Q: A lone tryptophan sits in the target site, among helices rich in leucine, methionine and arginine. What protein is this?

A: A BMERB domain-containing protein from Strongyloidea, possibly just one domain of it. All structures and binding effects here are computed predictions, so experiments might show otherwise.

Q: The target sequence is: MQNKINRIHEELSNCLSTLEKGIEDYEKKKIAQLNEICVLSAQISELTDRVEKARLRENELAERIARWVEYLKEQKEKMLSRDSRLCATGTLSAAISEDIEYNINMLMEMRQRVDAKLAETKSRKREHKACYLELIKPSKNINAVL

The starting minibinder, with two helices, is: SSDDDEEELEEALEEDLADFLQRHTRVNQRFRRAVRDAGDDLEELEEAGEDLIEELQEAPDDALDRIERRRARAADDDDDDD

What does the binder mutation p.Val35Thr do?

A: Val35, in the first helix, rests against target Met106 and Met110. The variant comes out far behind in the prediction, with no reliable placement. Threonine is similar in size, so its hydroxyl probably suits this greasy patch poorly.

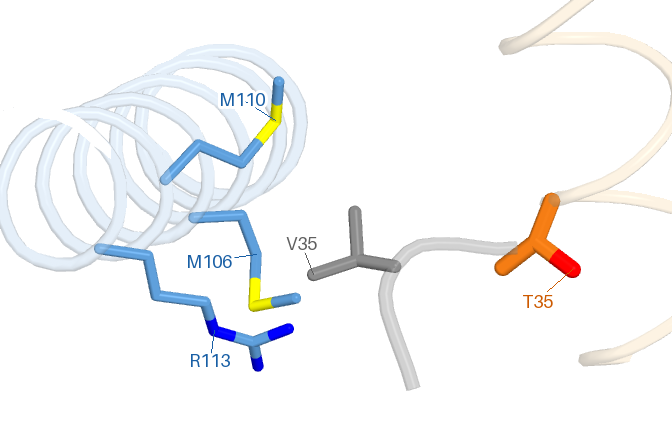
p.Val35Thr overlaid on the parent pose near Met106 and Met110, with the old side chain gray, the new orange and target residues blue. Here and below, any dashes link polar atoms that lie close in one sampled model; only those that persist from model to model count as bonds in the text.

Q: And p.Pro60Lys, in the second helix?

A: Pro60 has no lasting target contact. This variant is predicted to bind better and becomes the parent sequence. Lys60 hydrogen-bonds to target Gln75 and lies against Met79. Removing proline may also steady the helix.

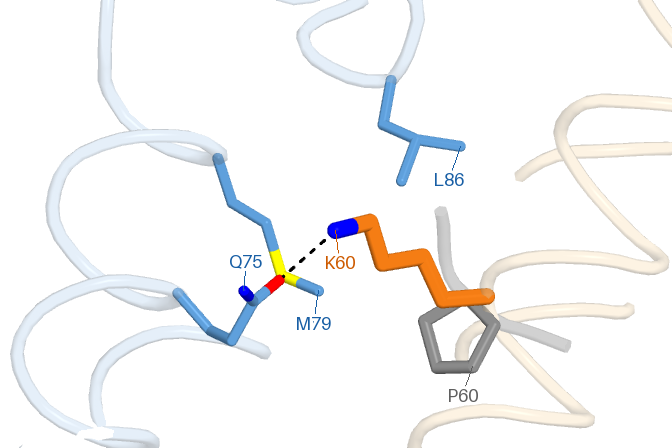
p.Pro60Lys beside target Gln75 and Met79.

Q: What about p.Arg32Lys + p.Glu43Gln + p.Leu52Tyr?

A: Arg32 touches target Tyr102, Glu43 grazes target Arg57, and Leu52 meets target Asn103. Predicted binding is much worse. Tyr52 hydrogen-bonds to Asn103, but binder Thr25 and Asn28 lose their bonds to target Asp99. The bulky ring may disturb the fit, though no mutation is isolated.

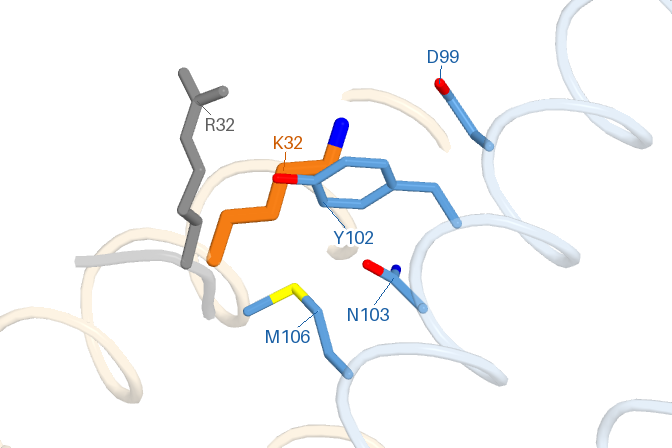
p.Arg32Lys beside target Tyr102 and Met106.

Q: How does p.Phe20Tyr + p.Arg32His + p.Glu43Asp fare?

A: Phe20 contacts target Met79, Leu86 and Ile96, while the other two sit as before. The trio comes out ahead in the prediction and is carried forward. Tyr20 keeps Leu86 and Ile96, His32 hydrogen-bonds to target Tyr102, and Asp43 forms a salt bridge with target Arg57. Either polar link could contribute.

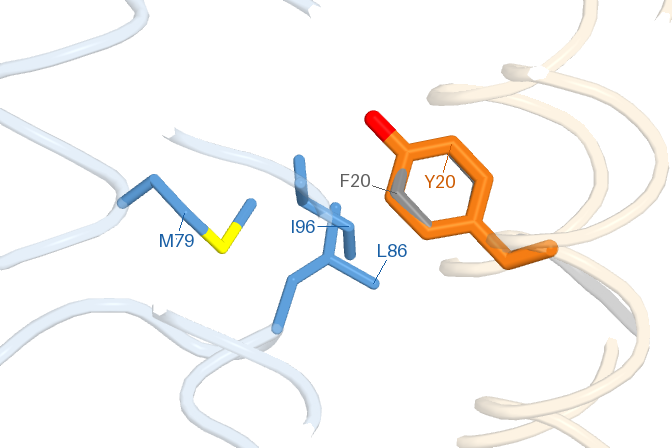
p.Phe20Tyr beside target Met79, Leu86 and Ile96.

Q: And p.Leu52Asp + p.Leu64Phe?

A: Leu52 lies against target Asn103 and Leu107, and Leu64 against target Arg85 and Leu86. The prediction puts this far behind, without a dependable pose. Burying a charge at 52 is a plausible cause.

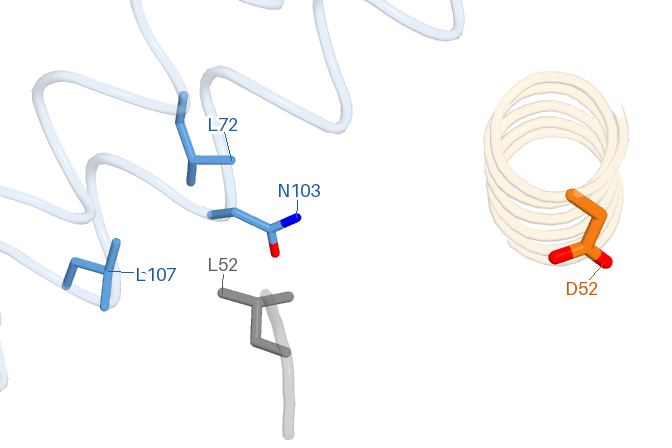
p.Leu52Asp overlaid near target Leu72, Asn103 and Leu107.

Q: What happens with p.Leu17Phe + p.Phe31Leu + p.Gly49Asp?

A: Leu17 touches target Leu86, Ala88 and Leu92. Phe31 spans target Asn103, Met106, Leu107 and Met110, and Gly49 skims Met110 and that tryptophan, Trp68. The variant is predicted to bind far worse and finds no convincing position. Losing the ring at 31 or crowding a charge into 49 might be responsible.

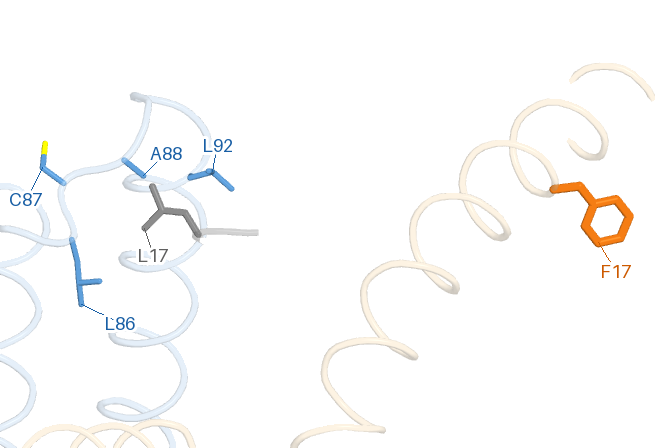
p.Leu17Phe overlaid near target Leu86, Ala88 and Leu92.

Q: And p.His32Ala + p.Leu52Ser + p.Lys60Val?

A: His32 and Lys60 hydrogen-bond to target Tyr102 and Gln75 respectively, and Leu52 meets target Asn103 and Leu107. This falls far behind in the prediction, its placement uncertain. Alanine and valine cannot make those side-chain bonds, and serine offers little packing, so the losses may add up.

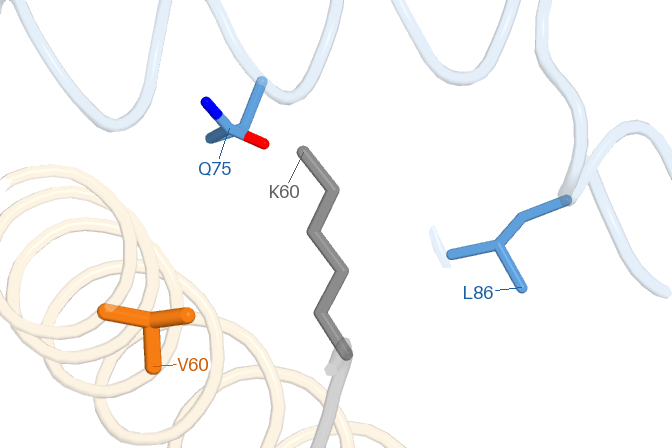
p.Lys60Val overlaid near target Gln75 and Leu86.

Q: What does p.Leu45Phe do?

A: Leu45 sits against target Met110 and Arg113. Phenylalanine is predicted to bind worse. It additionally reaches target Leu61 and Val114, but the binder shifts, and its Leu17 and Tyr20 leave target Leu86. Extra bulk here seems to cost packing at the other end.

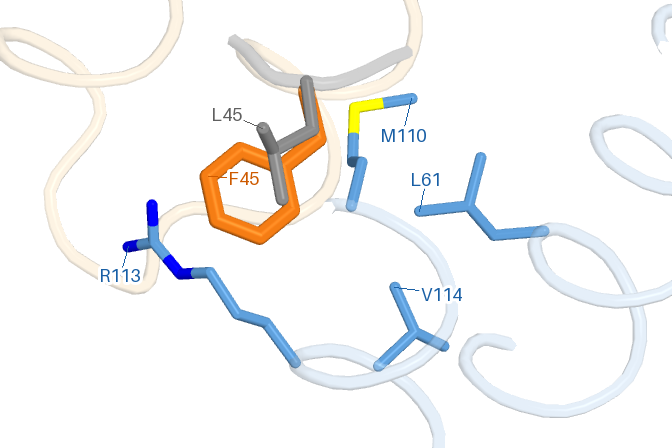
p.Leu45Phe among target Leu61, Met110, Arg113 and Val114.

Q: How about p.Tyr20Phe + p.Glu68Asp?

A: Tyr20 touches target Leu86 and Ile96, and Glu68 pairs with target Arg85. The prediction is about level, so the parent sequence stays. Phe20 contacts target Met79 instead, and Asp68 keeps the salt bridge. Both positions appear to tolerate close relatives.

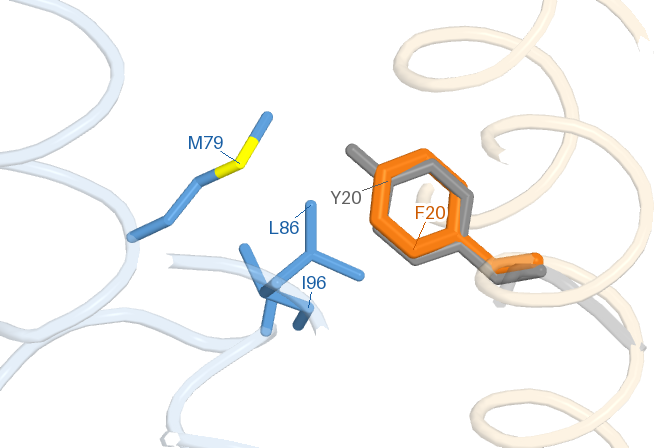
p.Tyr20Phe beside target Met79, Leu86 and Ile96.

Q: And p.Asn28Leu + p.Asp40Gln + p.Leu52Ile?

A: Asn28 hydrogen-bonds to target Asn103 and the Asp99 backbone. Asp40, in the binder's loop, brushes target Arg113 and Lys117, while Leu52 meets target Asn103 and Leu107. Modelled binding is much worse, with no trustworthy pose. Leucine's inability to make the bonds at 28 may be part of it.

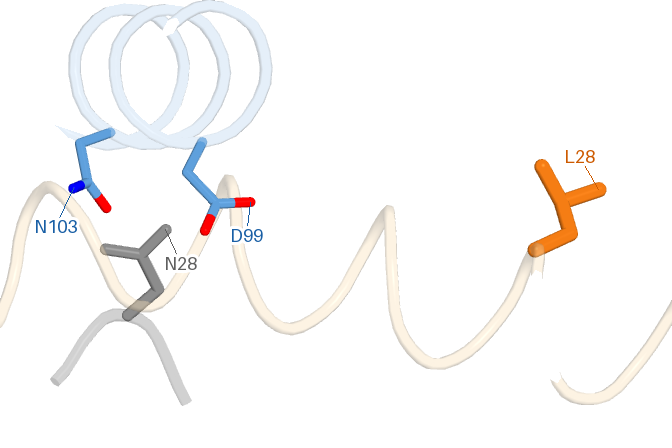
p.Asn28Leu overlaid near target Asp99 and Asn103.

Q: What of p.His24Asn + p.Thr25Tyr + p.Glu46Ile?

A: His24 touches target Ile96 and Asp99, Thr25 bonds to Asp99, and Glu46 bridges target Arg57 and Arg64. The variant lands far behind in the prediction and cannot be placed reliably. Removing the acid between two arginines is one likely cost.

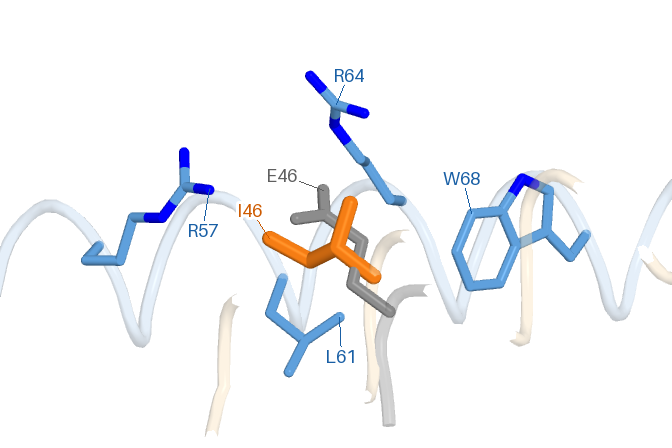
p.Glu46Ile beside target Arg57, Leu61 and Arg64.

Q: And p.Glu14Tyr + p.Phe31Val?

A: Glu14 hardly reaches target Thr89, whereas Phe31 covers the patch around target Leu107. The pair is predicted to bind far worse. The binder moves, with Tyr14 touching target Ala88 and Val31 retaining only target Met106. Valine is probably too small to replace the ring.

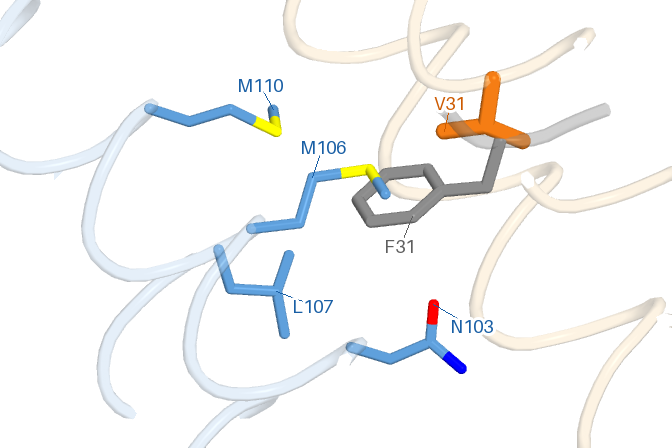
p.Phe31Val beside target Asn103, Met106, Leu107 and Met110.

Q: What comes of p.Glu50Val + p.Leu64Phe?

A: Glu50 pairs with target Arg64 and leans on Trp68, and Leu64 touches target Arg85 and Leu86. Predicted binding is essentially unchanged, and neither mutation is kept. Val50 still meets Trp68, and Phe64 meets Leu86. That salt bridge looks dispensable, and Asp52 now seems the likelier problem in the earlier Phe64 variant.

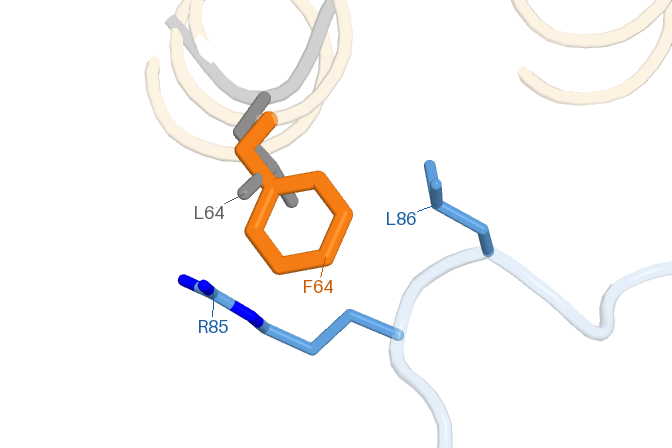
p.Leu64Phe beside target Arg85 and Leu86.

Q: And p.Asn28Pro?

A: Asn28 bonds to target Asp99 and Asn103. Proline comes out far behind in the prediction. It touches only target Tyr102, and the binder loses packing around target Leu86. Missing hydrogen bonds and a strained helix could both matter.

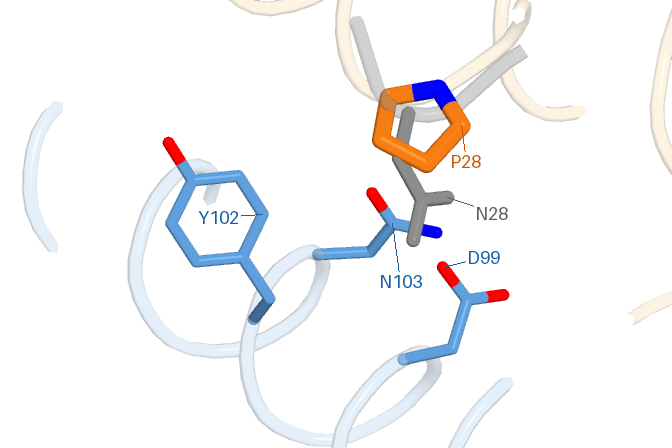
p.Asn28Pro beside target Asp99, Tyr102 and Asn103.

Q: How does p.Leu17His + p.Asn28Ser do?

A: Leu17 rests on target Leu86, Ala88 and Leu92, and Asn28 has the bonds just described. The variant is predicted to bind better and becomes the parent sequence. His17 hydrogen-bonds to the target backbone at Arg85 and Leu86. Ser28 bonds to target Asp99 and Asn103 and touches Tyr102. Adding polar anchors while preserving the central ones may explain the gain, though the two mutations cannot be separated.

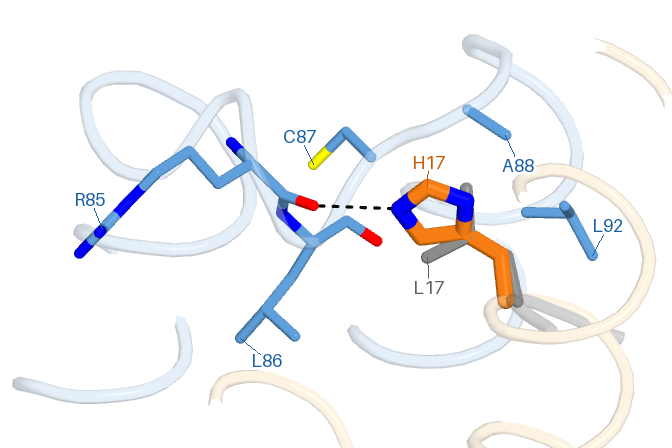
p.Leu17His beside target Arg85, Leu86, Cys87 and Ala88.

Q: And p.Gly39Tyr + p.Leu56Tyr?

A: The backbone of Gly39 bonds to target Arg113, and Leu56 lightly contacts target Leu72 and Asn103. Predicted binding is far worse, with no settled pose. The loop may need glycine's flexibility, or position 56 may lack room, but the contacts do not decide it.

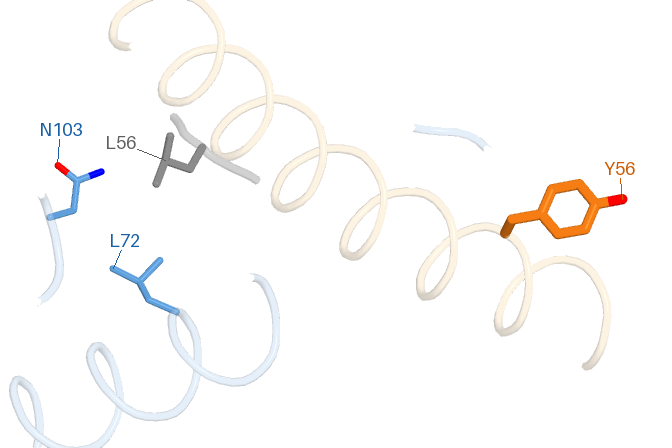
p.Leu56Tyr overlaid near target Leu72 and Asn103.

Q: Which design is best overall?

A: The one carrying p.Leu17His + p.Phe20Tyr + p.Asn28Ser + p.Arg32His + p.Glu43Asp + p.Pro60Lys, which is predicted to bind far better than the start, with a confidently modelled interface.

Its sequence is: SSDDDEEELEEALEEDHADYLQRHTRVSQRFHRAVRDAGDDLDELEEAGEDLIEELQEAKDDALDRIERRRARAADDDDDDD

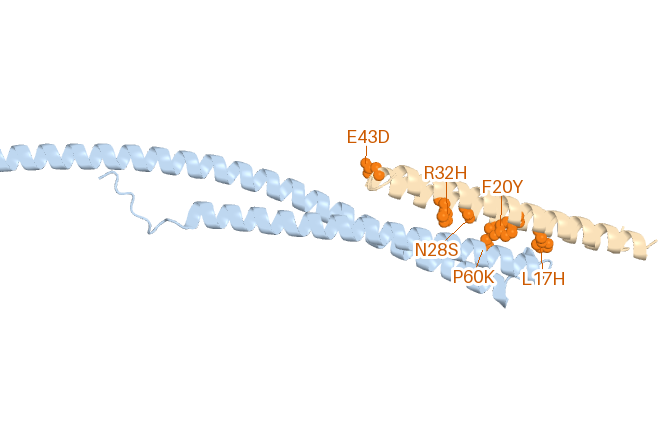
The final complex, with the target pale blue, the binder pale orange and changed side chains as orange spheres.

Q: So what does this target want from a binder?

A: The predictions favor a closely fitted hydrophobic core: binder Phe31, Val35 and Leu45 over the target's Met106 and Met110 patch, Leu52 alongside, and Ile53 on target Trp68. Around it they favor hydrogen bonding from binder His17, Ser28, His32 and Lys60, and acids at 43, 46 and 68 facing target arginines. Binder positions 20, 50 and 64 seem more forgiving.

They disfavor a polar residue at 35, extra bulk at 45 and proline at 28. Shrinking Phe31, replacing Leu52 or removing the acid at 46 also looks risky, though that evidence comes only from combined mutations.